Scientist: The target is a winged helix-turn-helix transcriptional regulator from a Candidatus Lokiarchaeota archaeon, possibly just one domain of it: MSKQIDWDTYSKLISSKYRLDIFLILSKNSLSPKQISLKTKISISHVSRTLKELEELNLVKCLTSEKIKKGKIFAISDESSIYLEEITRNLINKD

The starting binder is a nanobody, numbered sequentially along its chain: QVQLQESGGGSVQPGGSLTLSCAASGYTDGLFAMGWFRQAPGKENEGVAAINLDSGSTTYADSVKGRFTISRDNAKDTVYLRMNSLKPEDTAIYYCASLGIRGSGGRSGIYWGQGTQVTVSS

This is the structural model for those sequences.
């Protein structure tokens, strides 16, 4: 199950500049929405919306638990490595 | 901003070898993958090889499998394309590409170098 790419999810990831950029920056570091905004130059409102979309796709997760609201920290989900590999593989494909 | 500088192009006889280099500089902490493309006269861009900068995993176009090898030097943010058994059909401008975060103003996902010419002729 977790070893297989959901191609609808992959298509949604790569078709949005915001989803792709935020996913890629989080693949290197866990970050808060403010840090993501600063690094990507995407407005905080767009970052927040995009993080929700990526969570719904199971591509990112919030590391800060719901019982402590000290500011949210996000990372890519454990299953996201297969999507990173496919992005790399498709770097040389036609698009 | 990431900057990509290709080198290593030139002219070679059929059957010869060349190694291309692409050095990434500037804002490199957002790089996730690098690869090579080529464009021959009158043809569309063709992907040649790519490498995942984290895992080292590689992929190749069918036309170059067994002849070309992509590798990287983590310490320098540099990738190499070793091209063996070169054919006239490999003649093209070779472009380095990177996948990473570009900040403001750039194209999302992919950044391209200026290209280096490879010519294979007798």
């Amino acid at each position: 199950m977790s070893k297989q790419i959901d191609w609808d999810t992959y298509s949604k990831l790569i078709s949005s500049k915001y989803r792709l950029d935020i996913f890629l920056i989080l693949s290197k570091n866990s970050l808060s929405p403010k840090q993501i905004s600063l690094k990507t130059k995407i407005s905080i409102s767009h970052v927040s919306r995009t993080l929700k979309e990526l969570e719904e796709l199971n591509l990112v997760k919030c590391l800060t638990s719901e019982k402590i609201k000290k500011g949210k920290i996000f990372a890519i989900s454990d299953e996201s490595s297969i999507y990173l590999e496919e992005i790399t593989r498709n770097l040389i494909n036609k698009d | 901003q990431v900057q990509l500088q290709e080198s290593g192009g030139g002219s070679v006889q059929p059957g010869g070898s060349l190694t291309l280099s692409c050095a990434a500089s500037g804002y490199t902490d957002g790089l996730f993958a690098m690869g090579w493309f080529r464009q021959a006269p009158g043809k569309e861009n063709e992907g040649v090889a790519a490498i995942n900068l984290d895992s080292g995993s590689t992929t190749y176009a069918d036309s170059v499998k067994g002849r070309f090898t992509i590798s990287r030097d983590n310490a320098k943010d540099t990738v190499y394309l070793r091209m063996n058994s070169l054919k006239p059909e490999d003649t093209a401008i070779y472009y380095c590409a990177s996948l990473g975060i570009r900040g403001s103003g750039g194209r999302s996902g992919i950044y391209w170098g200026q290209g280096t010419q490879v010519t294979v002729s007798s």

How does it sit?

Colleague: It lies against the target's helices. In CDR1, Leu31's backbone hydrogen-bonds to target Lys28, and Phe32 rests on target Leu24. In CDR2, Asn52 hydrogen-bonds to target Thr88, while Thr59 meets target Arg89 and Ile92. The binder's Phe37, Ala50, Leu99 and Ile110 together cover the target's hydrophobic Ile87, Leu91 and Ile92. Ile101 in CDR3 reaches target Asp21, Leu24, Ile25 and Thr40.

All structures and outcomes here are computed, not measured. Each round changes the binder and compares it with the reference, the best design so far.

Scientist: Does N52D with G103T outperform the starting design?

Colleague: No, it is predicted to underperform. Asn52 hydrogen-bonds to target Thr88, whereas Gly103 in CDR3 has no steady partner. The variant has no reliable placement. Aspartate loses the amide's hydrogen-bond donor and threonine restricts a flexible loop, so either could be responsible.

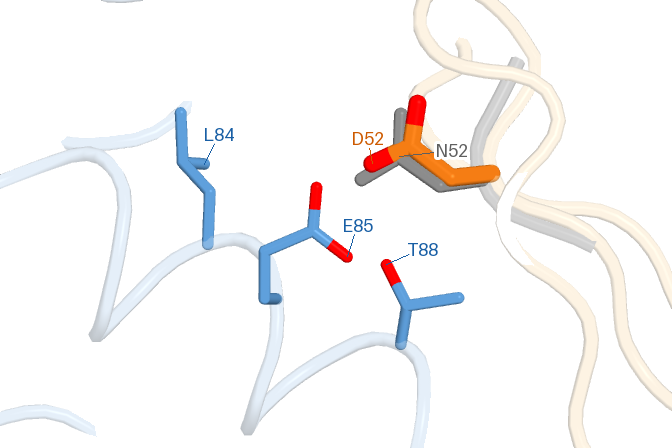
N52D near target Leu84, Glu85 and Thr88, with the variant laid onto the earlier pose, the old side chain gray, the new one orange and target residues blue. The close-ups each come from a single predicted structure, whose polar contacts are dashed; only those that persist from model to model count as bonds in the text.

Scientist: Can I order I51Y without worrying about losing binding?

Colleague: No, predicted binding drops. Ile51 in CDR2 only grazes target Thr88, and the tyrosine variant finds no clear position. This residue usually faces into a nanobody's core, so the ring may disturb the loop's support.

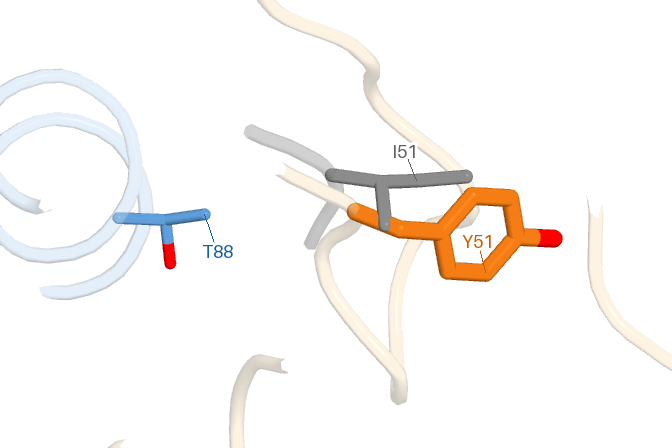
I51Y beside target Thr88.

Scientist: What is the impact of L31Y with S108A?

Colleague: Modelled binding strength decreases. Leu31 holds target Lys28 through its backbone, which tyrosine could also do, and Ser108 in CDR3 has no regular contact in this design. The variant's placement is uncertain, and the contacts single out neither change.

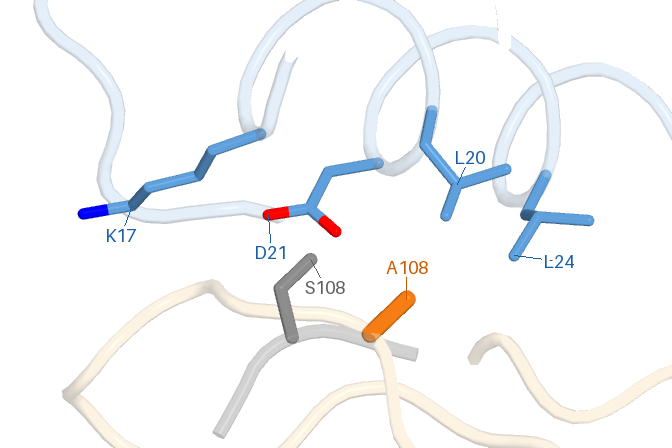
S108A near target Lys17, Leu20, Asp21 and Leu24.

Scientist: Does S55D with I110Y beat the reference?

Colleague: No, it is predicted to fall far short, with no dependable pose. Ser55 in CDR2 has no steady partner, while Ile110 lies against target Leu91. Tyrosine might crowd that hydrophobic contact, or aspartate might be unwelcome near target Glu85. The pair doesn't separate these possibilities.

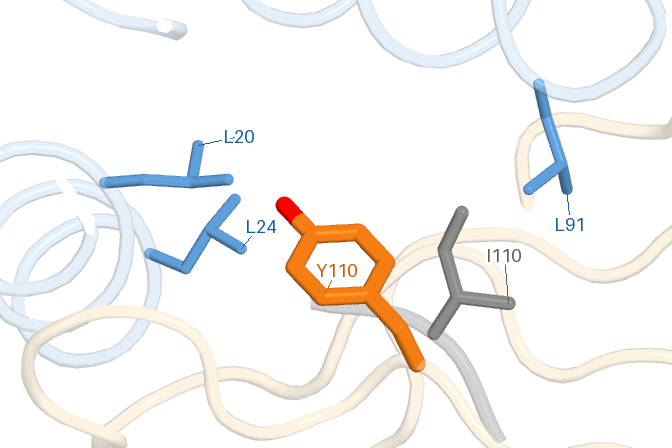
I110Y near target Leu20, Leu24 and Leu91, with the variant laid onto the earlier pose.

Scientist: Is F32P safe to order?

Colleague: No, binding is expected to drop. Phe32 covers target Leu24, and the proline variant doesn't settle convincingly. Proline removes a broad hydrophobic ring and constrains the backbone next to Leu31's hydrogen bond, both plausible costs.

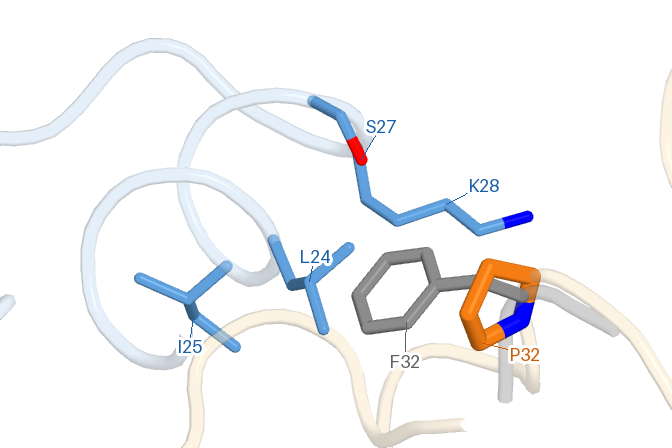
F32P near target Leu24, Ile25, Ser27 and Lys28, with the variant laid onto the earlier pose.

Scientist: How does A97S affect binding?

Colleague: Predicted strength decreases, and the pose becomes uncertain. Ala97, at the base of CDR3, makes no lasting target contact, so the interface doesn't explain this. A hydroxyl might upset the packing beneath the loop.

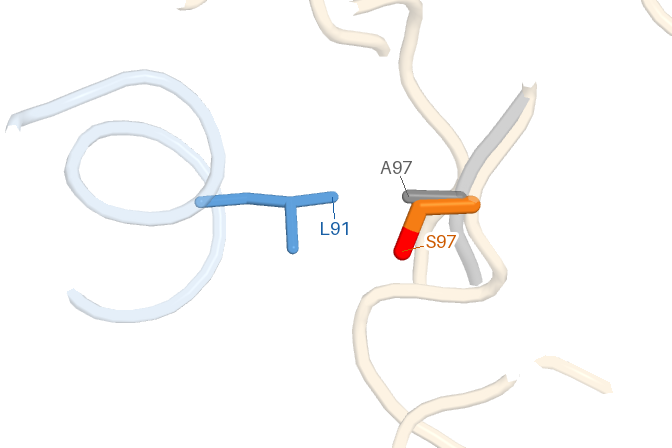
A97S and target Leu91, with the variant laid onto the earlier pose.

Scientist: Does A33R outperform the reference?

Colleague: No, it underperforms badly in the predictions. Ala33 in CDR1 just brushes target Thr88 and Leu91, and the arginine variant cannot be placed with confidence. Light contact needn't mean spare room: a long side chain may simply not fit.

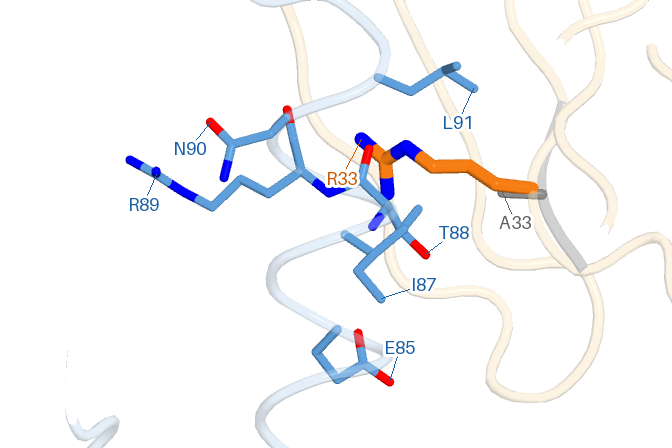
A33R near target Ile87, Thr88 and Leu91, with the variant laid onto the earlier pose.

Scientist: Could I order A33F with S55D and keep binding?

Colleague: No, predicted binding drops sharply, again without a trustworthy pose. Phenylalanine would suit target Leu91 chemically, but like arginine it is much larger than Ala33. That fits a size limit, although the aspartate replacing the uncontacted Ser55 could also contribute.

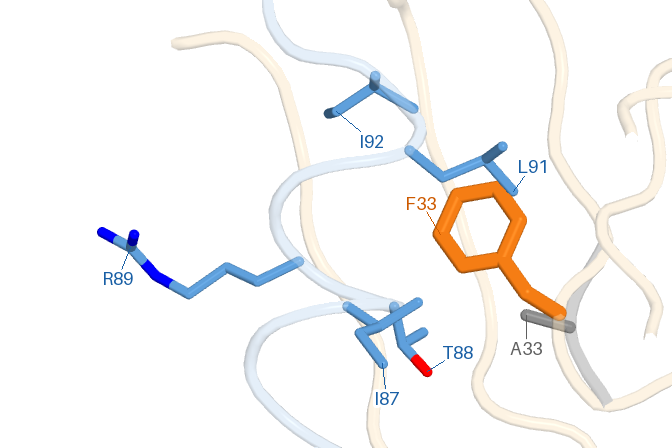
A33F near target Thr88, Leu91 and Ile92, with the variant laid onto the earlier pose.

Scientist: What does I110L do to binding strength?

Colleague: It is essentially unaffected in the predictions. Leucine rests on target Leu91 just as isoleucine does, suggesting that an aliphatic side chain of this size serves with either branching. The starting design remains the reference.

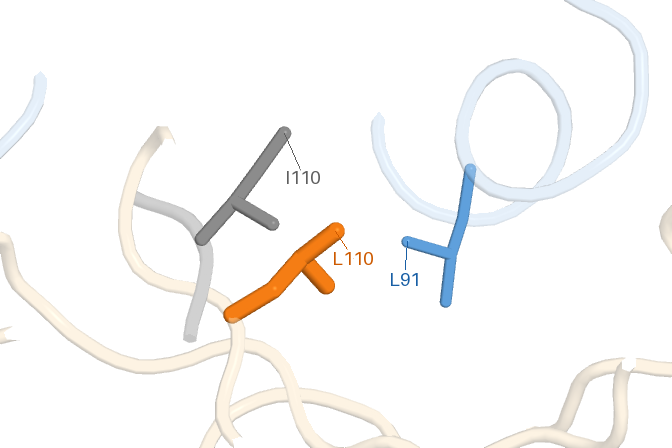
I110L against target Leu91.

Scientist: Does S55L with R107Q do better than the reference?

Colleague: Yes, it is predicted to outperform, and both changes carry forward. Ser55 has no steady contact, but Leu55 packs against target Leu84, adding a hydrophobic pairing. In CDR3, Arg107 likewise has no partner, while Gln107 grazes target Lys17. Removing a positive charge near that lysine may help too, so neither change gets sole credit.

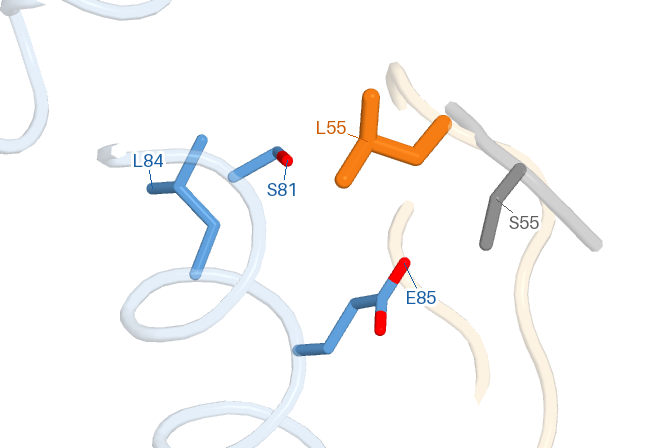
S55L near target Ser81, Leu84 and Glu85.

Scientist: Can I add S104Y without losing binding?

Colleague: Yes, predicted binding improves, and this becomes the reference. Ser104 in CDR3 only skims target Thr40 and Lys41. Tyr104 lies against target Lys39 and hydrogen-bonds to its backbone. The gain plausibly comes from longer reach, with a ring for packing and a hydroxyl for bonding.

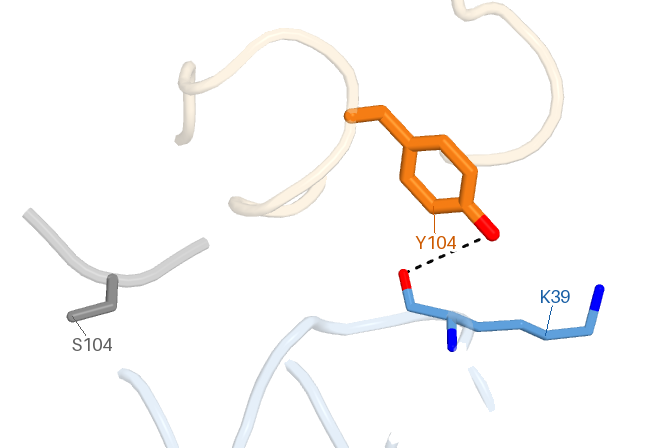
S104Y beside target Lys39, with the old binder laid onto the new pose.

Scientist: What is the effect of Y104S with G106L?

Colleague: Computed binding strength decreases, so Tyr104 stays. Returning to serine gives up both the packing and the hydrogen bond at target Lys39, leaving faint contact with target Thr40 and Lys41. Leu106, replacing a CDR3 glycine without steady contacts, merely brushes target Lys17. Losing tyrosine probably matters, but leucine may have its own cost.

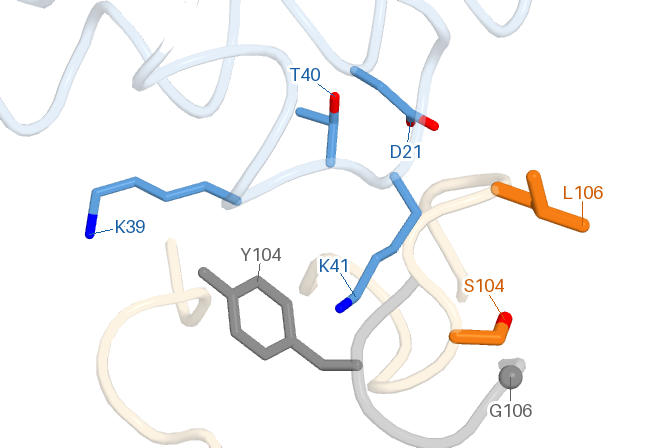
Y104S and G106L near target Asp21, Lys39, Thr40 and Lys41.

Scientist: Does I101M outperform the reference?

Colleague: Yes, it comes out ahead in the predictions and is kept. Ile101 touches target Asp21, Leu24 and Thr40, while Met101 retains Asp21 and Thr40 but leaves Leu24. Those contacts don't explain the gain. Perhaps a flexible, unbranched chain fits this partly polar spot more easily.

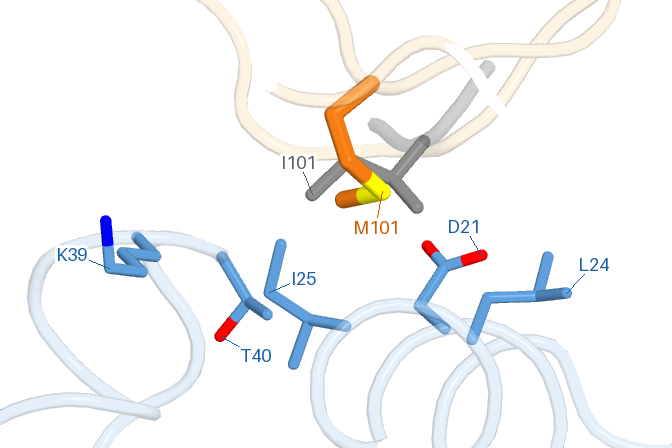
I101M near target Asp21, Leu24 and Thr40.

Scientist: Would D29V with T59S be a safe order?

Colleague: No, expected binding falls steeply, and no clear pose emerges. Asp29 in CDR1 has no regular partner, but Thr59 rests on target Arg89 and Ile92. Serine lacks the methyl group that may support this packing, though valine could also reshape CDR1.

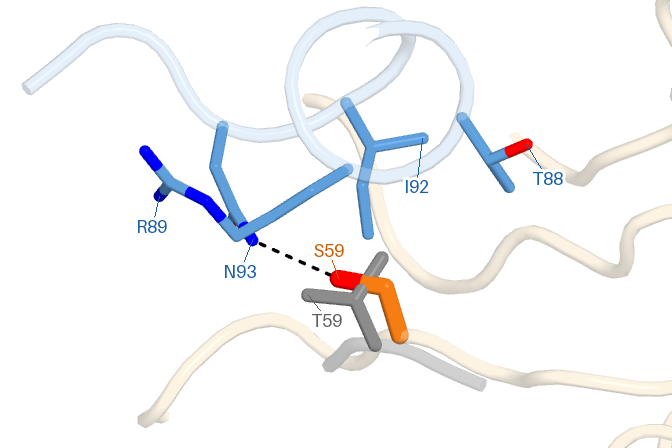
T59S near target Thr88, Arg89 and Ile92.

Scientist: How do L55Q and G106D together affect binding?

Colleague: Predicted strength decreases greatly. Leu55 covers target Ser81 and Leu84 in this reference, and the more polar glutamine keeps only Leu84. Gly106 lightly touches target Asp21, Lys39 and Thr40, whereas Asp106 has no steady contact.

CDR3 also rearranges. Met101 leaves target Thr40, and Ser108 loses its hydrogen bonds to target Asp21. The backbones of binder Arg102 and Gly103 bond to Asp21 instead, and Tyr104 meets target Lys41, evidently without compensating. Repulsion between the two aspartates is plausible, but neither change is isolated.

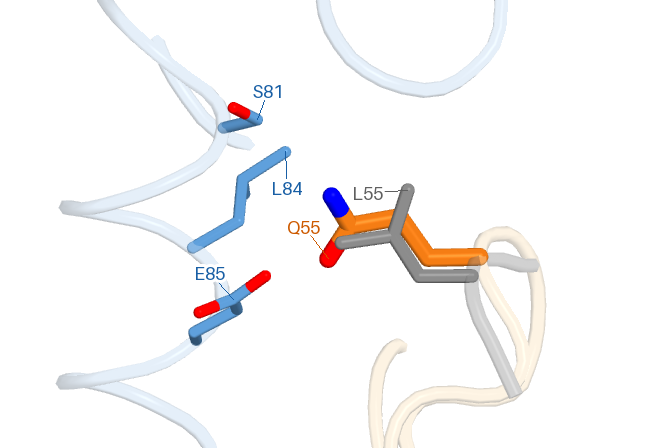
L55Q near target Ser81, Leu84 and Glu85.

Scientist: Does G106L alone beat the reference?

Colleague: No, it is predicted to underperform. Leucine loses glycine's light contacts with target Asp21, Lys39 and Thr40, and Met101 again comes away from Thr40. Since that happens with both leucine and aspartate, the loop probably needs glycine's small size or backbone freedom.

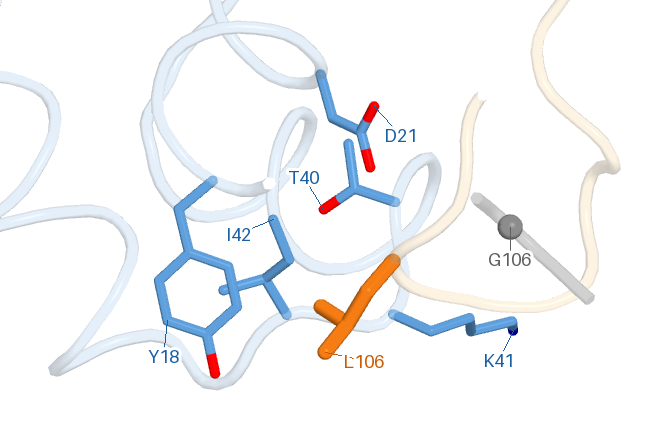
G106L near target Asp21, Thr40 and Lys41, with the old binder laid onto the new pose.

Scientist: Can I order N52Y without putting binding at risk?

Colleague: No, modelled binding drops heavily. Asn52 both nestles against and hydrogen-bonds to target Thr88, and the tyrosine variant has no convincing placement. Together with the earlier aspartate pair, this suggests the site prefers a compact, neutral amide.

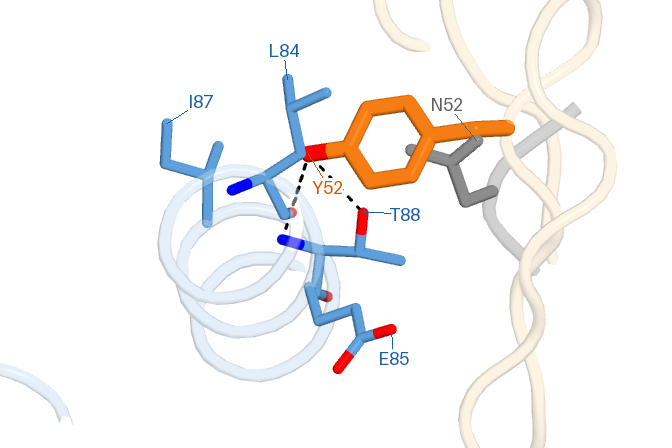
N52Y near target Leu84, Glu85, Ile87 and Thr88.

Scientist: What is the impact of L31I with S57D?

Colleague: Computed binding strength decreases sharply, and the pose is unresolved. Leu31 bonds to target Lys28 through its backbone, while Ser57 in CDR2 sits against target Glu85. Aspartate there would bring like charges together, though this pair alone can't assign the loss.

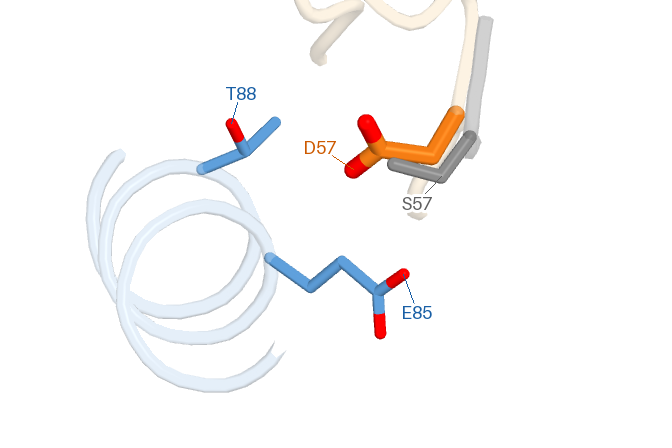
S57D near target Glu85 and Thr88.

Scientist: Does L31I by itself outperform the reference?

Colleague: No, they are predicted to perform alike, so Leu31 stays. Isoleucine keeps the backbone hydrogen bond to target Lys28. That points to S57D as the main problem in the previous round, probably through repulsion from target Glu85.

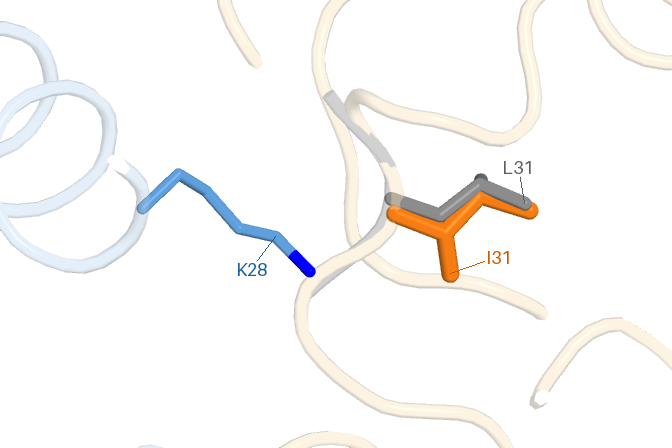
L31I beside target Lys28.

Scientist: Which design is best overall?

Colleague: The one carrying S55L, I101M, S104Y and R107Q. It is predicted to bind far better than the start, with moderate confidence in its interface: QVQLQESGGGSVQPGGSLTLSCAASGYTDGLFAMGWFRQAPGKENEGVAAINLDLGSTTYADSVKGRFTISRDNAKDTVYLRMNSLKPEDTAIYYCASLGMRGYGGQSGIYWGQGTQVTVSS

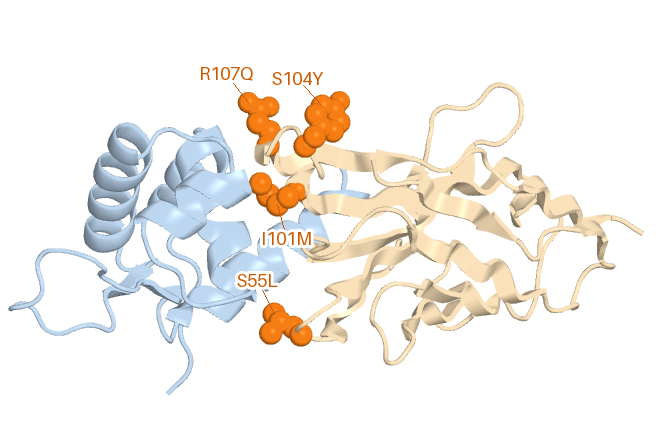
The final complex, with the target pale blue, the binder pale orange and side chains that differ from the start as orange spheres.

Scientist: So what does this target want from a binder?

Colleague: The predictions favor hydrophobic cover on its helices. Binder Phe32 meets target Leu24, Ile25 and Lys28, and Leu55 meets target Ser81 and Leu84. Binder Phe37, Ala50 and Thr59 gather around target Ile92, while isoleucine or leucine at 110 serves target Leu91.

They also favor well-placed polar partners: Asn52 for target Thr88, Ser108 for target Asp21, and both Leu31's backbone and a salt bridge from Asp54 for target Lys28. In CDR3, they prefer flexible methionine at 101, glycine at 106 and tyrosine at 104, although tyrosine's contact with target Lys39 isn't a steady feature of the final model.

They disfavor bulk at binder positions 33, 51, 52 and 106, proline at 32, serine at 97, and negative charge at 57, facing target Glu85. Aspartate at 55 or 106 also looks risky, but that rests only on paired changes.